Side-chain changes in a minibinder against a CHAT domain-containing protein

The target is a CHAT domain-containing protein from Methanomicrobiales, and the sequence used may represent a single domain of it. Its binding site is formed mainly by helices, together with neighbouring loops. Every structure and binding outcome described here is computed rather than measured.

Target sequence: MTMLILECCTKKADYNSGYRDGYVLNEFLRMIDHPVDYHEISRKSDLLDLLSDDPCYEHVYISSHGEVQEDEGYLQLTRARVHPDEFPEDCFESAELVALSACSLGKVAFTDPFMEQTGARLVVGPKKDVLFADSAIFFLNLFYLMHRHGRGVKSALERTADFLKSTRSSTGAFTVRKSG

Starting design, a 93-residue minibinder: MSSSSSSSSSSSRRRLVSKMISFYVIIYDILEESSSSSSEERRERSAEREKEAREDLEEIREALRQGKTTDEIIEFFLVIFARLVLRMRRDRQ

Co-folded model of the target and the binder:
């Protein structure tokens, strides 16, 4: 099944500072011959149009900047913020997993309204700031296990945690949010 | 008989290793640009990083010679990649 990757870190400064983990994942998945629809998204309208046009993706990965202040979180694009209620309704209801590679967007202030609006049933994301490289290591290993070894998401998450411990590459801060 | 993908596992593994080397070099260049904020004092450490990168790439090539399976090579690469990332983080300051 083709995976959707949305790289929202599209500024030149993001490239120079290495905030392109969606690009890294895309290159890795291409290396292991897994099909990917990769989009670099800088405008809110482009994001919403893509998600409104009915593609069913089993696995979705969003690489972006993000911010959460107490009661409110948003995904940060180049010139726009995307709040959870702005996503097309149920746009991720077919997804087995939505991965949010964005600082702090694993917090409930974003994930609860995001899952309610989009229909996502399982979200993985960081509870705090993480470095681009830590996200890349975590997600490369996770999706390798899911796509190459055919592991279910829970099993792949457990094995990814074990791998990170054994290599001392721990990111420490990824959480899983499940609805129902 | 068969085309390129099914005729030899050795050919497929060589293609995989070639892709891994290319991928490693791309990521190394990105990380090197991020860590080298124009400090002239980092020339000596840059030479050390380059030497370590050459050693990493040789380890990837050696995995092919050791007869590892495709999945074993990928898993070994993920270890090598994590190691690269950790080294480059140490040199940031």
């Amino acid at each position: 099944m083709t995976m959707l990757i949305l790289e929202c870190c599209t500024k030149k400064a993001d490239y120079n500072s290495g905030y392109r983990d969606g690009y890294v994942l895309n290159e890795f998945l291409r290396m292991i011959d897994h099909p990917v629809d990769y989009h670099e998204i800088s405008r809110k309208s482009d994001l919403l149009d893509l998600l409104s046009d009915d593609p069913c993706y089993e696995h979705v990965y969003i690489s972006s900047h993000g911010e959460v202040q107490e009661d409110e979180g948003y995904l940060q694009l180049t010139r726009a913020r995307v709040h959870p209620d702005e996503f097309p309704e149920d746009c991720f209801e077919s997804a087995e997993l939505v991965a949010l590679s964005a600082c702090s967007l694993g917090k409930v202030a974003f994930t609860d309204p995001f899952m309610e609006q989009t229909g996502a049933r399982l979200v993985v994301g960081p509870k705090k700031d993480v470095l681009f490289a830590d996200s890349a290591i975590f997600f490369l290993n996770l999706f390798y296990l899911m796509h190459r070894h055919g592991r279910g998401v829970k099993s792949a998450l457990e094995r990814t945690a074990d791998f990170l411990k054994s290599t001392r590459s721990s990111t420490g801060a990824f959480t899983v949010r499940k609805s129902g | 008989m068969s085309s390129s993908s099914s005729s030899s596992s050795s050919s497929s593994r060589r293609r995989l290793v070639s892709k891994m080397i290319s991928f490693y070099v791309i990521i190394y260049d990105i990380l090197e640009e991020s860590s080298s904020s124009s400090s002239e004092e980092r020339r000596e450490r840059s030479a050390e990083r380059e030497k370590e990168a050459r050693e990493d790439l040789e380890e990837i090539r050696e995995a092919l010679r050791q007869g590892k399976t495709t999945d074993e090579i990928i898993e070994f690469f993920l270890v090598i990649f994590a190691r690269l990332v950790l080294r480059m983080r140490r040199d940031r300051q």

The binder meets the site with helices 1 and 3. Helix 1 lies against target Val24, Glu27 and Met31, while helix 3 runs from target Tyr144 and Arg148, past Leu140 and Ile137, to Leu131. Each variant is made from, and compared with, the working design, meaning the best so far.

(1) The change under evaluation is Ile74 to Val, and the resulting variant is predicted to bind more loosely than the working design. In helix 3, Ile74 packs against target Phe28, Ile32 and Tyr144. Valine is one carbon shorter and may underfill this hydrophobic patch, although the variant cannot be placed reliably on the target. Ile74 stays.

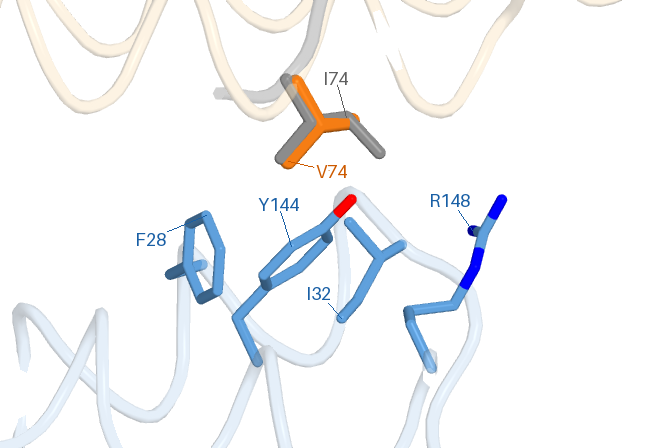
Ile74 to Val beside target Phe28, Ile32, Tyr144 and Arg148, with the old side chain in gray, the new in orange and target residues in blue. Dashes in these pictures mark polar contacts in a single prediction; the text counts only contacts that most of the models share.

(2) By the model's reckoning, the variant combining Ala82 to Phe and Leu86 to Glu is a weaker binder. Both positions lie in helix 3, where Ala82 rests on target Ile137 and Leu86 grazes target Thr167 and Arg168. No dependable complex emerges. Crowding by the ring or an ill-placed charge could be responsible, but the effects cannot be separated, and neither change is kept.

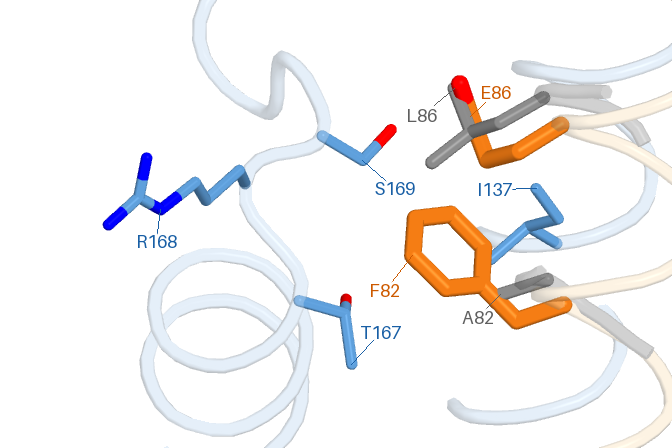
Ala82 to Phe and Leu86 to Glu near target Ile137, Thr167, Arg168 and Ser169.

(3) In the computational screen, Leu78 to Ala is predicted to weaken binding greatly. Leu78 sits midway along the binding face of helix 3, against target Phe28, Leu140 and Tyr144. The variant's placement is uncertain, but a lone methyl group would probably leave a cavity among these hydrophobic residues. The change is discarded.

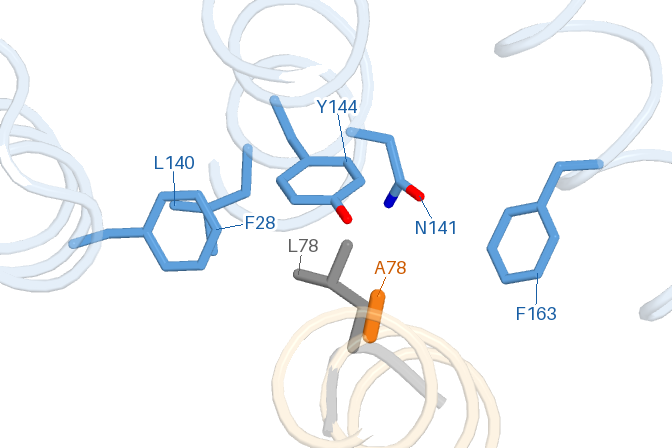
Leu78 to Ala among target Phe28, Leu140, Asn141, Tyr144 and Phe163.

(4) Introducing Leu78 to Ile lowers the binder's predicted affinity, again without a trustworthy bound structure. Isoleucine matches leucine in size but branches closer to the backbone. The pocket formed by target Phe28, Leu140 and Tyr144 therefore seems to require shape as well as bulk, and leucine is retained.

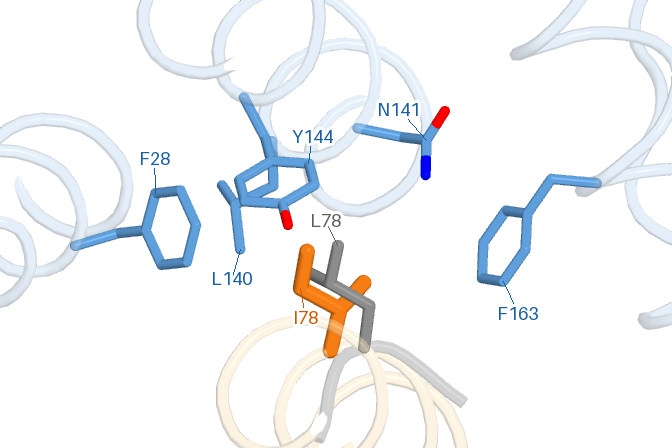
Leu78 to Ile among target Phe28, Leu140, Asn141, Tyr144 and Phe163.

(5) Ile30 to Glu gives a worse binder in the prediction. This helix 1 isoleucine only brushes target Gly18, and the glutamate variant has no well-defined position on the target. So marginal a contact does not explain the loss. The working design is unchanged.

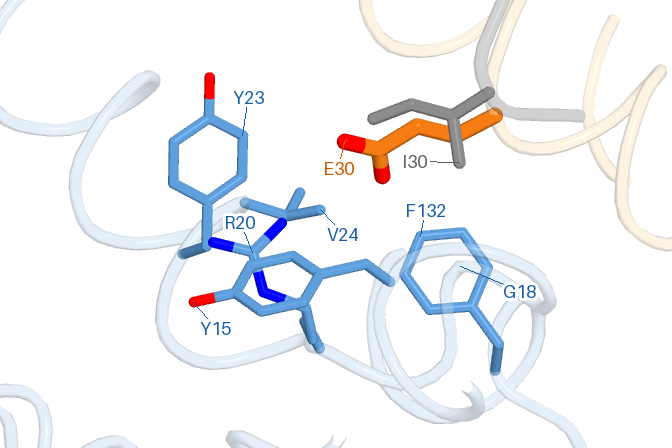
Ile30 to Glu near target Tyr15, Gly18, Arg20, Tyr23, Val24 and Phe132.

(6) If Ile26 to Leu and Ile27 to Thr are introduced together in helix 1, binding is expected to weaken. Ile26 has no lasting contact with the target, whereas Ile27 packs on target Val24. A smaller, more polar threonine might erode that packing, but neither change is tested alone and the new complex is poorly determined. Both are dropped.

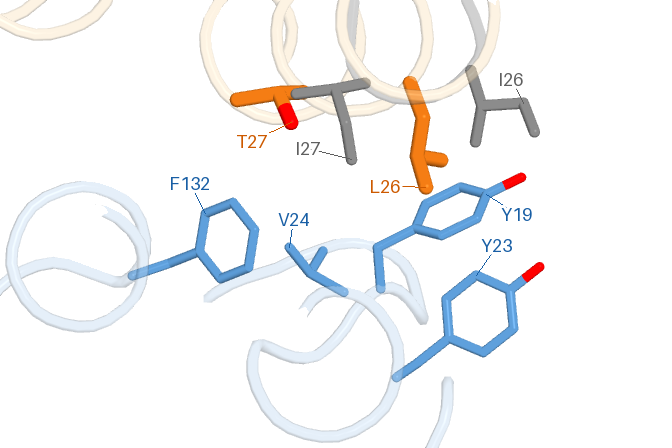
Ile26 to Leu and Ile27 to Thr near target Tyr19, Tyr23, Val24 and Phe132.

(7) With Lys19 to Arg, the resulting binder is predicted to hold the target more tightly. The lysine, in helix 1, only packs on target Met31. Arginine keeps that contact and adds a salt bridge to target Asp33 and a hydrogen bond to the backbone of target Arg30, probably because its guanidinium group reaches further and can serve several acceptors. Binder Phe23 and Leu31 also gain packing on target Phe28 and Phe132, respectively. This variant becomes the working design.

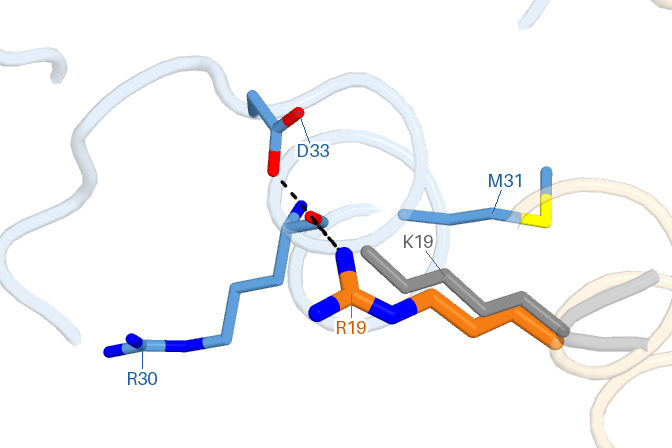
Lys19 to Arg beside target Arg30, Met31 and Asp33.

(8) The model rates the Arg89 to Glu variant a much stronger binder. Arg89, in helix 3, packs on target Leu131 and forms a salt bridge with target Asp134. Glutamate gives up the bridge but packs on both Leu131 and Ala133, while binder Leu86 settles against target Ile137 and Thr167. The shorter side chain may let this end of the helix seat better, so a salt bridge is not always worth preserving. Glu89 is carried forward.

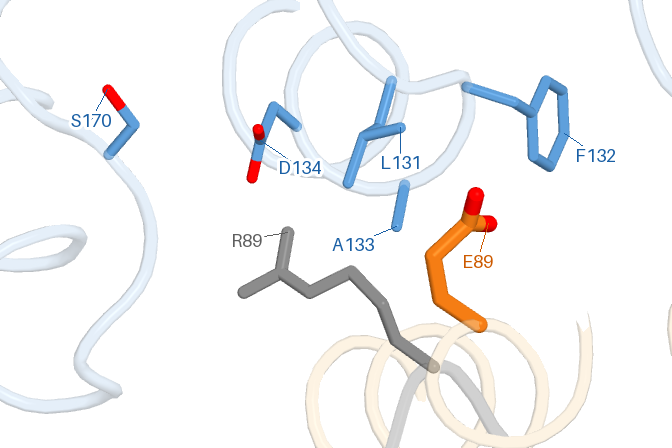
Arg89 to Glu near target Leu131, Phe132, Ala133, Asp134 and Ser170.

(9) In the screen, Ile26 to Lys is predicted to strengthen binding. Isoleucine here makes only glancing contact with target Tyr23, whereas lysine forms a salt bridge with target Glu27. A long, positive side chain appears to suit this acidic neighbour. In helix 3, Phe81 exchanges target Ala136 for Val24, and Val85 gains target Phe132. Lys26 joins the working design.

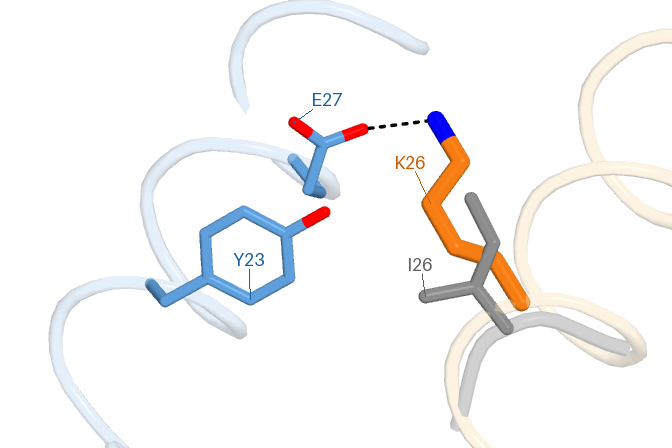
Ile26 to Lys beside target Tyr23 and Glu27.

(10) Introducing Gln66 to Arg leaves the computed affinity about the same. The position belongs to helix 2, and neither side chain makes persistent contact with the target, which presumably accounts for the indifference. Gln66 remains.

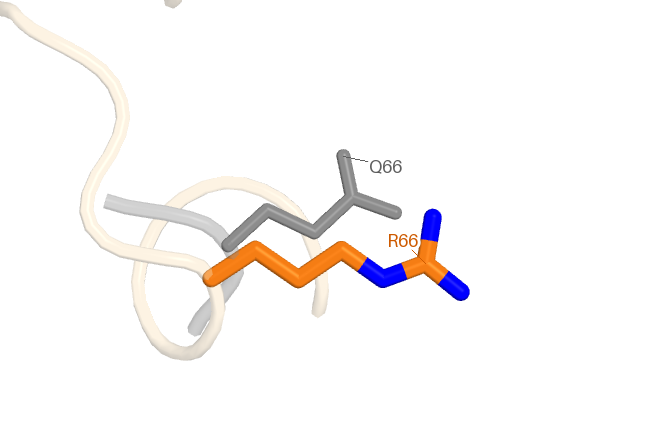
Gln66 to Arg, with no target residue close enough to be drawn.

(11) Leu31 to Ile together with Leu86 to Ala yields a far worse predicted binder. In helix 1, position 31 loses its packing on target Phe132. In helix 3, position 86 loses target Ile137 and merely skims Thr167. Although binder Phe81 gains target Ile137, Phe77 and Val79 lose target Phe28 and Phe163, respectively, and Arg19 loses a hydrogen bond to the target backbone. Reduced hydrophobic packing is a likely cause, but the loss cannot be assigned to either change. Both leucines stay.

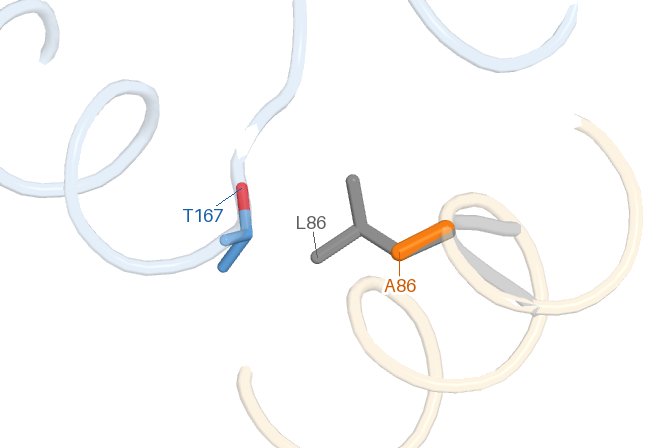
Leu86 to Ala near target Thr167, with the old binder laid onto the new pose.

(12) If Ser34 to Ala is introduced, binding is expected to stay about the same. The serine, in helix 1, has no steady partner on the target, while alanine packs on target Tyr19. This small added contact apparently counts for little, and the change is not adopted.

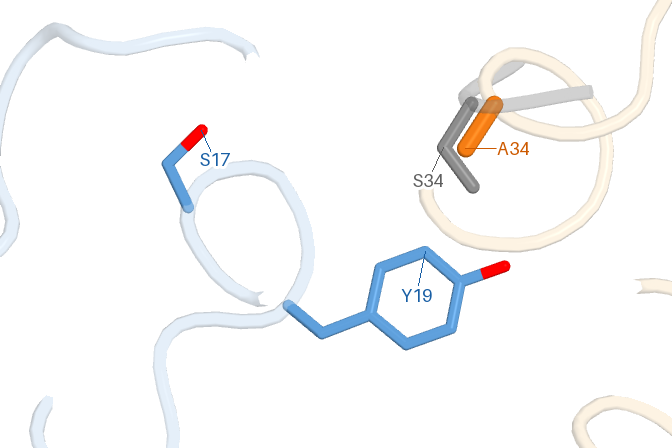
Ser34 to Ala near target Ser17 and Tyr19.

(13) Evaluating Arg19 to Trp gives a binder predicted to be far looser. Arginine packs on target Met31, hydrogen-bonds to its backbone and pairs with target Asp33. Tryptophan loses both polar links, instead packing on target Val24, Glu27, Phe28 and Met31 and hydrogen-bonding to Glu27. The binder shifts, and despite new contacts elsewhere, its Met20 loses target Met31 and its Phe23 loses Glu27 and Phe28. The bulky ring seems to compete with its own neighbours for this surface. Arg19 is kept.

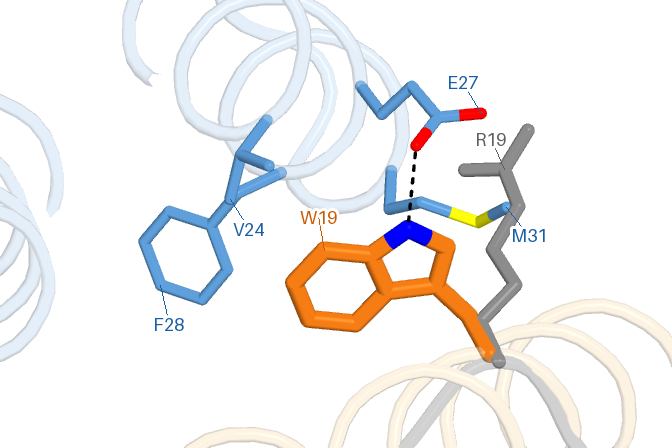
Arg19 to Trp against target Val24, Glu27, Phe28 and Met31, with the old binder laid onto the new pose.

(14) By the model's estimate, the Ala82 to Glu variant is a much weaker binder. Alanine now fits against target Ile137, Phe163 and Thr167. Glutamate keeps Ile137 and hydrogen-bonds to Thr167 but loses Phe163, while binder Phe77 and Glu89 lose packing on target Phe28 and Ala133, respectively. A larger, charged group probably fits poorly in this close, mostly nonpolar space, and a size limit would also be consistent with variant 2. Ala82 stays.

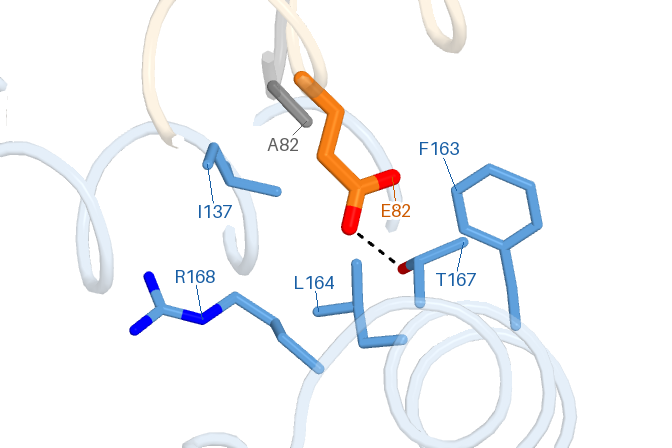
Ala82 to Glu among target Ile137, Phe163, Leu164, Thr167 and Arg168.

(15) In the screen, Ile30 to Arg combined with Thr70 to Glu is predicted to strengthen binding. Binder Arg30 preserves the packing that isoleucine now makes on target Tyr23, though it lies near the like charge of target Arg20. In helix 3, Glu70 turns a faint contact with target Arg148 into a salt bridge. Binder Leu31 and Ser34 gain contacts with target Gly18, and Glu89 hydrogen-bonds to the backbone of target Phe132, while Arg19 and Phe23 lose packing on target Met31 and Val24, respectively. The salt bridge is a plausible contributor, but neither change is isolated. Both are carried forward.

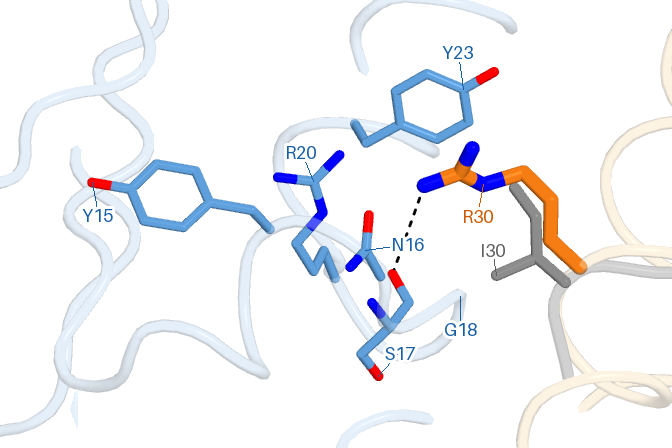
Ile30 to Arg near target Tyr15, Asn16, Ser17, Gly18, Arg20 and Tyr23.

Variant 15 is the best design overall, with a confidently modelled interface and far better predicted binding than the start. It carries Lys19 to Arg, Ile26 to Lys, Ile30 to Arg, Thr70 to Glu and Arg89 to Glu.

Final design: MSSSSSSSSSSSRRRLVSRMISFYVKIYDRLEESSSSSSEERRERSAEREKEAREDLEEIREALRQGKTEDEIIEFFLVIFARLVLRMERDRQ

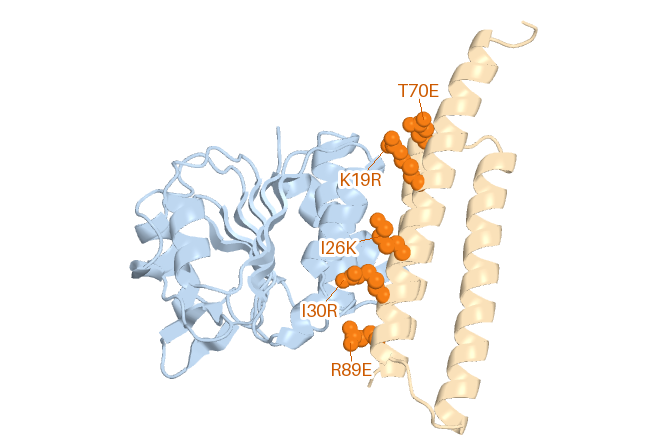
The whole final complex, with the target in pale blue, the binder in pale orange and side chains that differ from the start as orange spheres.

For this target, the predictions favor a closely fitted hydrophobic centre bordered by well-placed charges. In helix 3, they favor isoleucine at 74 against target Ile32 and Tyr144, leucine at 78 against Phe28, Leu140 and Tyr144, and a small alanine at 82 against Ile137. Binder Ile27, Leu31 and Leu86 also appear worth keeping, although they are changed only in pairs. Phe23, Phe77, Phe81 and Val85 extend the packing but are untested.

Around this centre, the predictions favor arginine at 19 for target Asp33 and the nearby backbone, lysine at 26 for target Glu27, and glutamate at 89 for the backbone of target Phe132 and Ala133. Glutamate at 70, facing target Arg148, and arginine at 30 are supported only together. The changes to avoid are shortening position 74, shrinking or rebranching 78, placing tryptophan at 19, and placing glutamate at 30 or 82. The changes tried at 34 and 66 make little predicted difference.